# Substitutions in a nanobody against a Paenibacillus nucleotidyltransferase domain protein

The surface we are looking at runs from a short helical stretch, which displays a tyrosine and an arginine side by side, across neighbouring strands to another arginine-bearing helix. It belongs to a nucleotidyltransferase domain-containing protein from Paenibacillus, and the binder covering it is a nanobody of 116 residues. Every structure and binding outcome here comes from prediction, not measurement.

The target sequence: MQNIFEVAHTLVNHVRANFPEDIALIAYYGSYAQGTAAKRSDLDFFFIPATSDGYRASLQFVLEDISFDFWPISWERAERMAAFEEPQTTIIANCEILYVRSDEDCARFLKLRETTLQMSR

The starting nanobody: EVKLVESGGGLVQPGGSLRLSCAASGSLSSLVLVGWYRQTPGKQRDLVADIVGETNIKYGDSVKGRFTISRDNTKNTVYLQMNSLKPEDTAVYYCYGLSEEGNHYWGQGTQVTVSS

Here is the predicted structure of the unmutated complex.
Amino acid sequence: MQNIFEVAHTLVNHVRANFPEDIALIAYYGSYAQGTAAKRSDLDFFFIPATSDGYRASLQFVLEDISFDFWPISWERAERMAAFEEPQTTIIANCEILYVRSDEDCARFLKLRETTLQMSR
Amino acid sequence: EVKLVESGGGLVQPGGSLRLSCAASGSLSSLVLVGWYRQTPGKQRDLVADIVGETNIKYGDSVKGRFTISRDNTKNTVYLQMNSLKPEDTAVYYCYGLSEEGNHYWGQGTQVTVSS
Repeated sequence: MQNIFEVAHTLVNHVRANFPEDIALIAYYGSYAQGTAAKRSDLDFFFIPATSDGYRASLQFVLEDISFDFWPISWERAERMAAFEEPQTTIIANCEILYVRSDEDCARFLKLRETTLQMSR
Repeated sequence: EVKLVESGGGLVQPGGSLRLSCAASGSLSSLVLVGWYRQTPGKQRDLVADIVGETNIKYGDSVKGRFTISRDNTKNTVYLQMNSLKPEDTAVYYCYGLSEEGNHYWGQGTQVTVSS
């Protein structure tokens, strides 16, 4: 069984090596982030591109019958999600952050998380 | 949901030209990245060209200067103009799209054969 943290470290290393300025943030969500994962639960990661080149970092694969998805959420879309203007608003509140490019990117995301938590009340 | 359908493949002599088209069902403008890949039997799919947004274009090294990718959102179509074709360009060519929601779309492929 592939360990989610081994996959996460590999993914972060891949981004650092190939997209060092292009990805603002990486996080995972779903059952693993909530502590409810089963052995065959899917692994869902998202990233926030910092540049248009960052969209080329998207990956989708299956390993040992577990689906892995690494997909983009733009800053603009994350803002709409935090404001409950799009579906999947719980991703912002409930994700676990794995990587940030800078303190500024981290602070920007945490502000969106605070907005989401206030709106969900 | 988007479906991608390629056309324009065929048999052409070395030095010739072909234009591939990829028609999108649904809105092409919903795709943040569109592109073309190619595959020969027994090998991985290789990037031929892609566009991120409207203007950020990347080409594979072996096709730079000979191929041109474009997108026309009003016609819901992605094009690949292939000039100065070589036998090594022989492959199945696939249209690819990535939506803002993170969905990946692949066409069924169109065969291009460059042979004398």

Numbering runs sequentially along each chain, with no antibody scheme. At the start, the binder's CDR1 rests Val32 on target Tyr55 and Leu33 on target Arg56. From CDR2, Asp50, Val52, Asn56 and Lys58 gather around that same arginine, while CDR3 reaches target Ser58, Gln60 and Arg77. This design is our first running best, and each variant is built on the running best of the moment.

Variant 1. We begin with Val52→Ile/Glu101→Arg, and predicted affinity for the target is maintained. In CDR2, Ile52 keeps the valine's contacts with target Ser52 and Arg56 but leaves Tyr55, which binder Leu98 now meets. In CDR3, Arg101 forms a salt bridge with target Glu86, yet brings its positive charge close to target Arg77. Attraction and repulsion may cancel, and we keep the starting design.

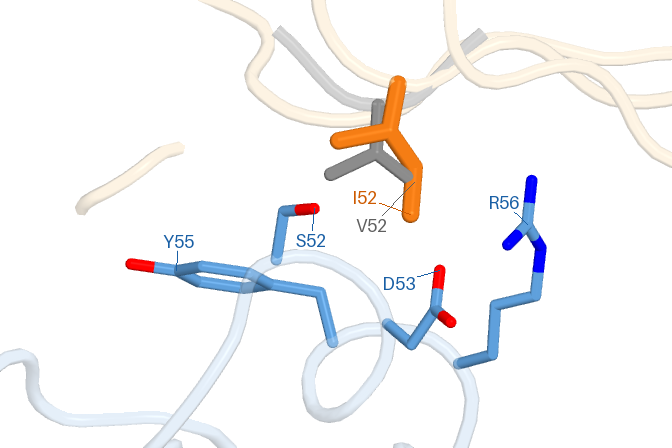
Val52→Ile, with the old side chain gray, the new one orange, and target Ser52, Asp53, Tyr55 and Arg56 blue. Here and below, any dashes link polar atoms that lie close in one sampled model; the description keeps to bonds found in a majority of the models.

Variant 2. Val32→Gly/Leu33→Lys is likely a large setback. These CDR1 residues lay against target Tyr55 and Arg56, and now the binder cannot be placed reliably. Glycine offers the tyrosine no side chain, and lysine would put a positive charge beside the arginine. Either could be responsible, and neither is kept.

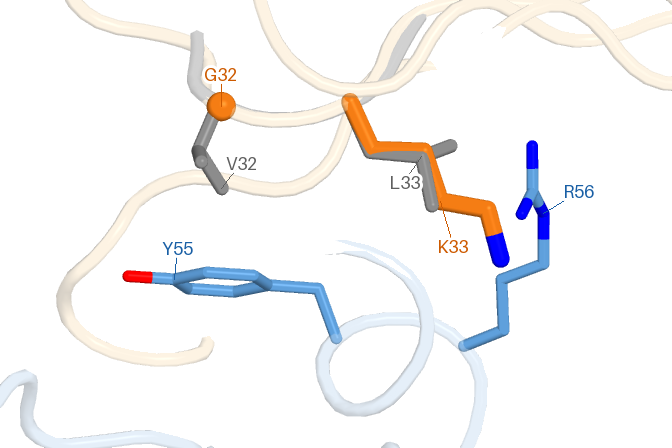
Val32→Gly/Leu33→Lys laid onto the earlier design's pose, beside target Tyr55 and Arg56.

Variant 3. The Asp50→Phe variant should bind the target far less tightly than the running best. In CDR2, Asp50 made a salt bridge with target Arg56, and with phenylalanine there, no dependable binding arrangement emerges. Losing the charge probably hurts, and the bulky ring may also crowd its neighbours. The aspartate stays.

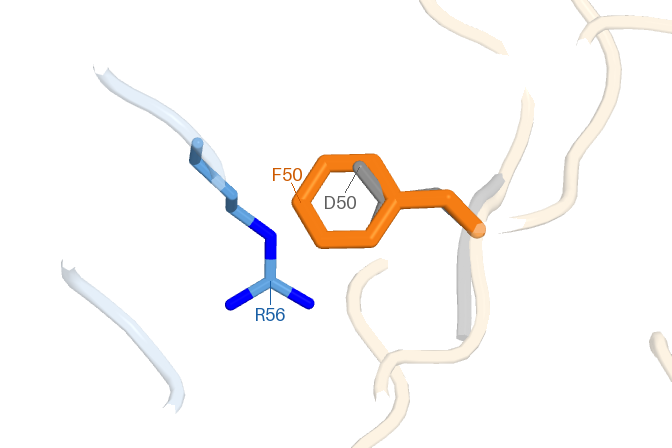
Asp50→Phe superimposed on the earlier design's pose, next to target Arg56.

Variant 4. Grafting Asp50→Asn onto the running best is predicted to loosen its grip on the target. Asparagine has nearly the shape of aspartate but no charge, so the salt bridge with target Arg56 becomes a hydrogen bond. CDR3 gains some contacts, while CDR2 loses its touch on target Tyr55 and its hydrogen bond to target Ser52. This suggests that the charge itself matters, and we again keep Asp50.

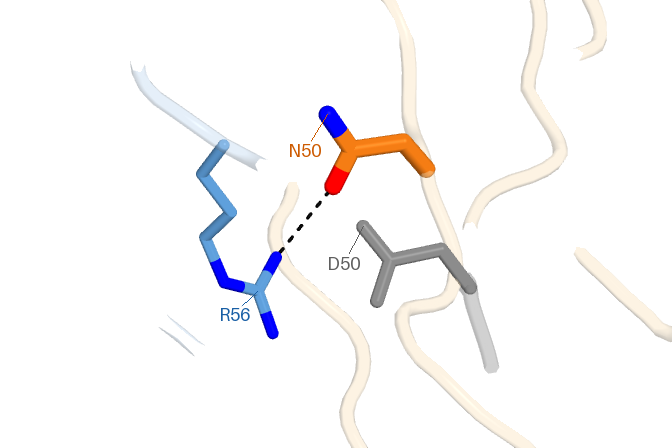
Asp50→Asn beside target Arg56.

Variant 5. Asn56→Gln/Glu100→Ala likely makes the nanobody a much looser binder than the running best. Binder Asn56 hydrogen-bonded to target Ser52, Asp53 and Arg56, and Glu100 in CDR3 had a backbone hydrogen bond with target Arg77. The new complex is too uncertain to read. Glutamine's extra methylene may push the amide out of register, though we cannot separate that from the alanine's effect. We drop both.

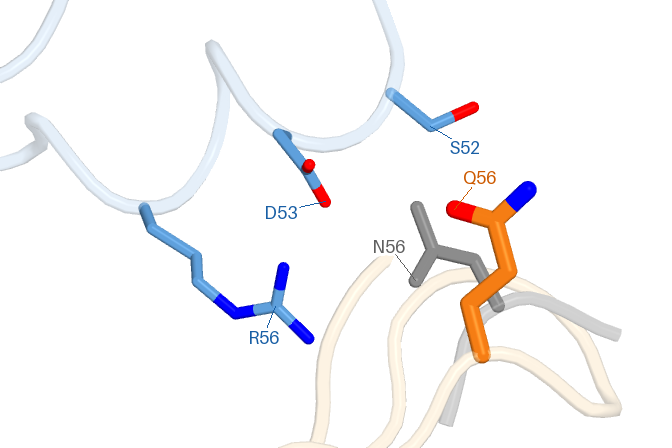
Asn56→Gln among target Ser52, Asp53 and Arg56.

Variant 6. Next comes Glu54→Tyr/Glu101→Tyr, and computed affinity stays about the same. Position 54 in CDR2 has no consistent partner on the target before or after, and binder Tyr101 leans on target Arg77 as the glutamate did. The rings seem to add little, so the running best is unchanged.

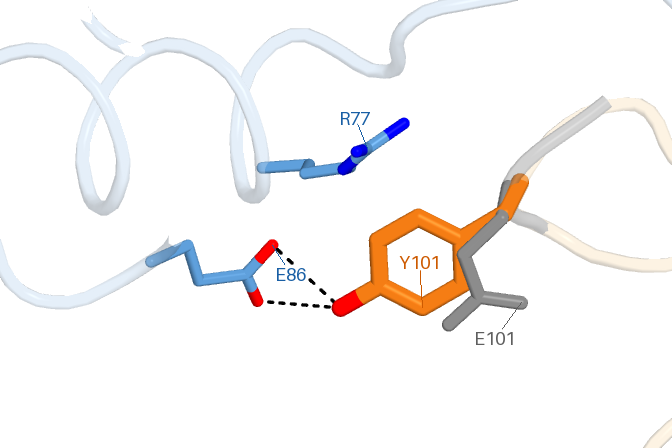
Glu101→Tyr with target Arg77 and Glu86.

Variant 7. Val32→Ile/His104→Arg is likely an improvement. In CDR3, His104 simply rested on target Gln60. Arg104 keeps that contact, forms a salt bridge with target Asp69 and hydrogen-bonds to the backbone of target Leu59 and Phe70. A long, positive hydrogen-bond donor seems well suited to these strands. Binder Ile32 still sits on target Tyr55 and may share the credit. We carry both forward as the new running best.

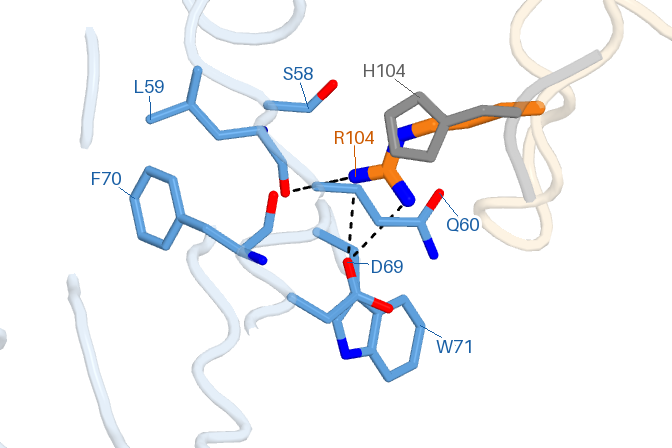
His104→Arg with target Ser58, Leu59, Gln60, Asp69, Phe70 and Trp71.

Variant 8. The Asn56→Arg/Gly102→Ile variant should bind much more weakly than the running best. Binder Asn56 held the target's helix through hydrogen bonds, and Gly102 in CDR3 only grazed target Trp71. With both replaced, no trustworthy complex is found. The arginine may repel target Arg56, or the isoleucine may strain a loop that relies on glycine's flexibility. We set the pair aside.

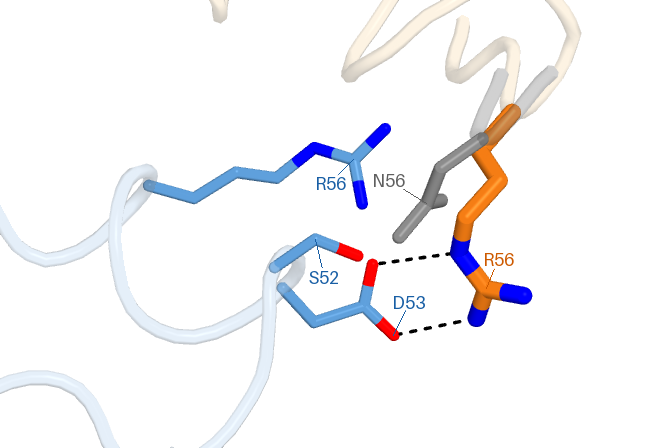
Asn56→Arg near target Ser52, Asp53 and Arg56.

Variant 9. Putting Ile32→Val/Leu33→Tyr onto the running best loosens its modelled grip. The CDR1 positions keep their partners, target Tyr55 and Arg56. CDR3 picks up contacts, including a salt bridge to target Arg80, but binder Val52 leaves target Tyr55 and binder Asn56 loses target Ser52. The smaller valine or the larger tyrosine may fit less well, and the contacts do not settle which. Ile32 and Leu33 stay.

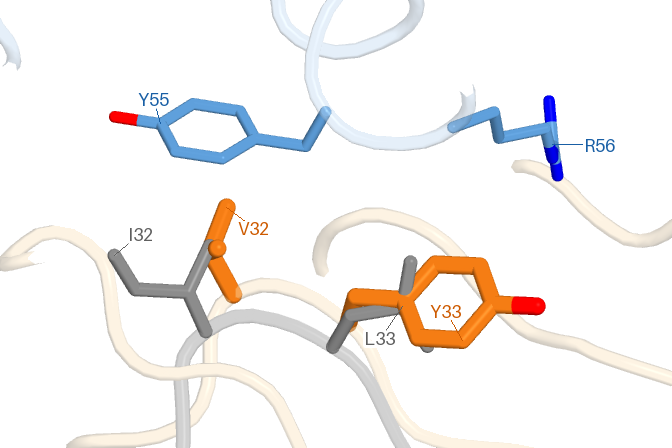
Ile32→Val/Leu33→Tyr against target Tyr55 and Arg56.

Variant 10. Asp50→Phe, now in the design carrying Ile32 and Arg104, likely gives a far looser binder than the running best. The aspartate both lay against target Arg56 and paired with its charge, and the variant has no clear position on the target. The added bonds to the strands apparently cannot compensate, so we discard it.

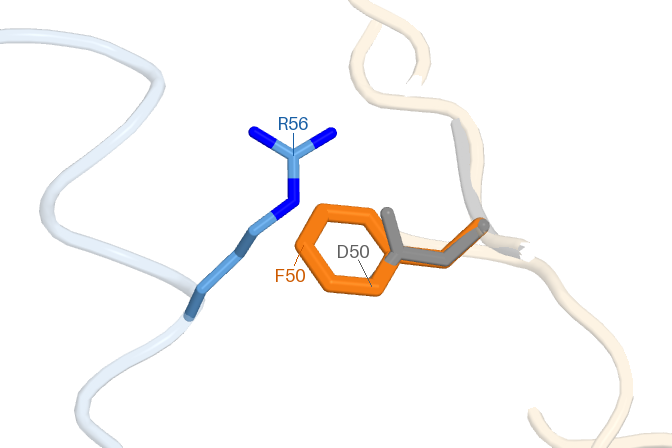
Asp50→Phe overlaid on the earlier design's pose, with target Arg56.

Variant 11. With Leu98→Ile, predicted affinity improves. In CDR3, the leucine only brushed target Tyr55, Ser58 and Pro72, whereas isoleucine settles against Tyr55. Binder Leu33 also reaches that ring, Ile32 meets target Ser52, and framework Gln44 hydrogen-bonds to the backbone of target Val62, although binder Val52, Asn56 and Arg104 give up some contact. The gain belongs to this substitution alone, perhaps because branching nearer the backbone fits the tyrosine better. Ile98 joins the running best.

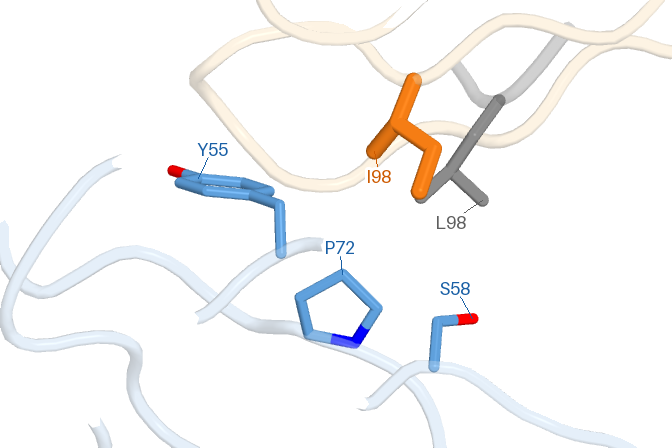
Leu98→Ile with target Tyr55, Ser58 and Pro72.

Variant 12. Ser99→Arg/Glu101→Asp is likely a step forward. Position 99 in CDR3 only skims target Tyr55, before and after. In the running best, Glu101 has a salt bridge with target Arg80 but lies close to the like charge of target Glu86. The shorter Asp101 has neither interaction, keeps the backbone-to-backbone hydrogen bond with target Ser74 and rests on target Arg77. Relief of repulsion is a plausible reason, though Arg99 may contribute. Both enter the running best.

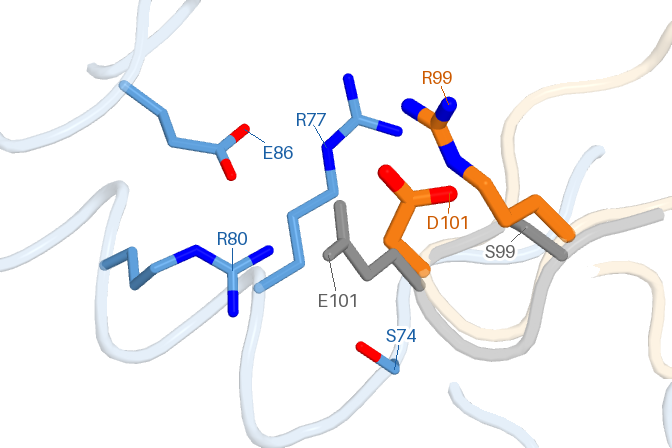
Ser99→Arg/Glu101→Asp with target Ser74, Arg77, Arg80 and Glu86.

Variant 13. The Val52→Leu/Arg104→Met variant is expected to bind far less tightly than the running best. Binder Met104 lies against target Ser58, Trp71 and Pro72, but lacks the arginine's salt bridge to Asp69 and hydrogen bond to Ser58. In CDR2, Leu52 extends to target Asp53, and binder Asn56 loses its hydrogen bond to that residue. Nonpolar contact looks like a poor trade for these polar bonds, though either substitution could dominate. We keep neither.

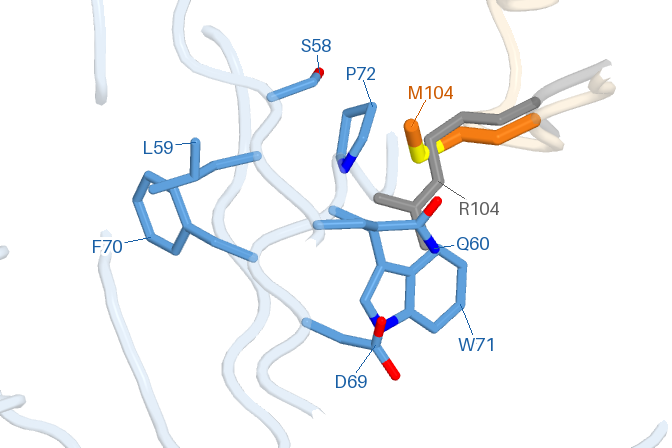
Arg104→Met among target residues including Ser58, Gln60, Asp69, Trp71 and Pro72.

Variant 14. Grafting Ile98→Leu/Asp101→Glu onto the running best greatly loosens its predicted grip. Both positions return to their starting residues. Binder Leu98 makes only glancing contact with target Tyr55, Leu33 leaves that ring, and Glu101 exchanges the backbone bond with target Ser74 for one with target Arg77. Contacts regained in CDR2 do not appear to make up the difference. This agrees with the gain from Ile98 alone, but does not isolate position 101. The running best stands.

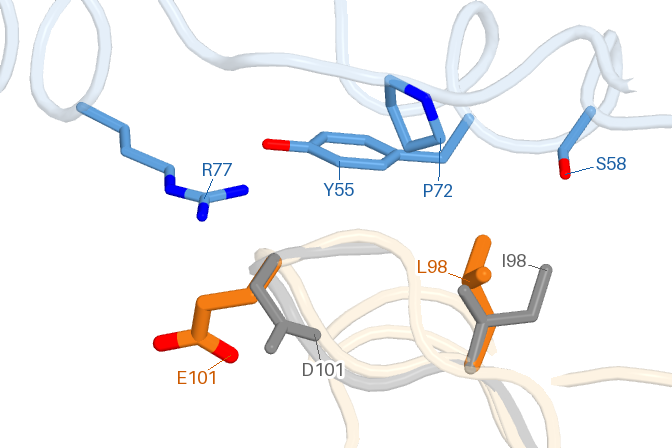
Ile98→Leu/Asp101→Glu, with the old binder laid onto the new pose, near target Tyr55, Ser58, Pro72 and Arg77.

Variant 15. Gly102→Ser likely makes the nanobody a much looser binder than the running best. The glycine hardly met target Trp71, Pro72 and Arg77, while serine rests on Trp71 and makes a backbone hydrogen bond with target Gln60. Elsewhere, however, binder Gln44 loses target Phe61 and Val62, and binder Tyr96 loses its hydrogen bond to target Ser58. Glycine may permit a CDR3 shape that seats the rest of the binder, and we retain it.

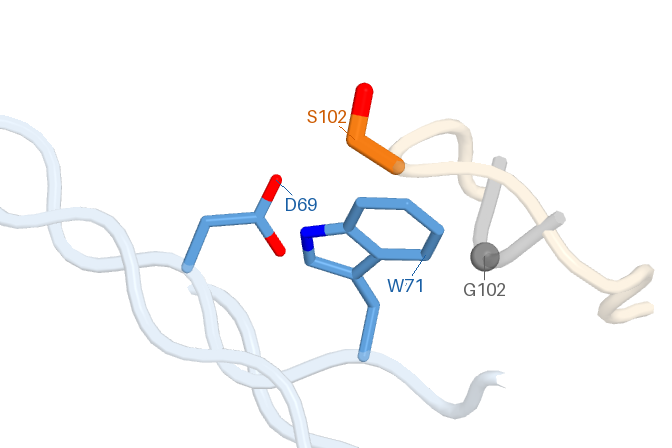
Gly102→Ser, with the old binder superimposed on the new pose, beside target Asp69 and Trp71.

Variant 16. We turn to Asp50→Trp/Asn56→Asp, and computed affinity falls sharply. The original CDR2 pair supplied the salt bridge to target Arg56 and hydrogen bonds to target Asp53 and Arg56. The variant cannot be positioned with confidence. Tryptophan replaces charge with bulk, and the new aspartate may repel target Asp53, so either could explain the drop. Neither is carried forward.

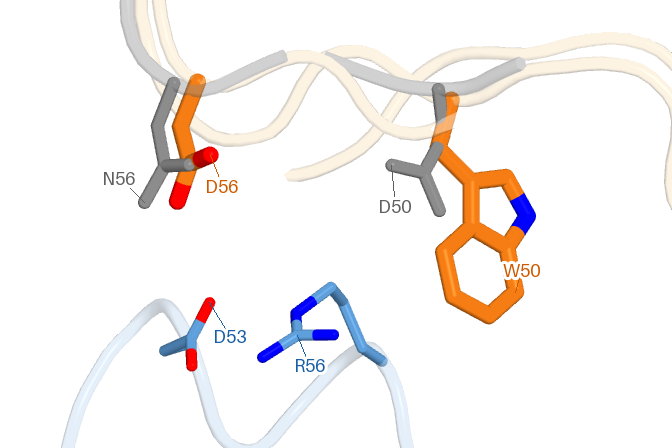
Asp50→Trp/Asn56→Asp with target Asp53 and Arg56.

The best design overall is therefore variant 12, which carries Val32→Ile/Leu98→Ile/Ser99→Arg/Glu101→Asp/His104→Arg and is predicted to bind far better than the start, with a confidently modelled interface.

Its sequence: EVKLVESGGGLVQPGGSLRLSCAASGSLSSLILVGWYRQTPGKQRDLVADIVGETNIKYGDSVKGRFTISRDNTKNTVYLQMNSLKPEDTAVYYCYGIREDGNRYWGQGTQVTVSS

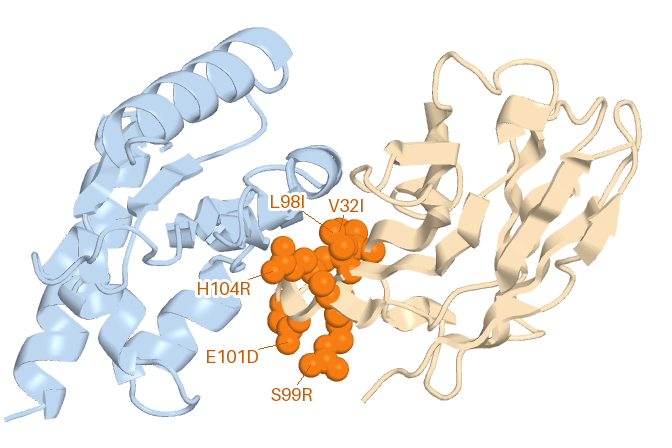
The whole final complex, with the target pale blue, the binder pale orange and the side chains that differ from the start as orange spheres.

So what does this target want from a binder? Around target Arg56, the predictions favor compact polar side chains: a negative charge at binder Asp50 and a short amide at binder Asn56, although the latter was only ever changed alongside another residue. Around target Tyr55, they favor branched aliphatic side chains at binder Ile32, Leu33 and Ile98, with the clearest evidence for Ile98.

Across the strands, they favor a long, positive side chain at binder position 104 to reach target Asp69, and a glycine at 102, which may help binder Gln44 and Tyr96 stay in contact. The favored design also has the short Asp101 by target Ser74 and Arg77, accompanied by Arg99.

The predictions argue against neutral or bulky residues at binder position 50, and against even a small side chain like serine's at 102. Less directly, because these substitutions came in pairs, they warn against placing new positive charge beside target Arg56, stripping the side chain from binder position 32, or trading the polar bonds of binder Arg104 for nonpolar contact.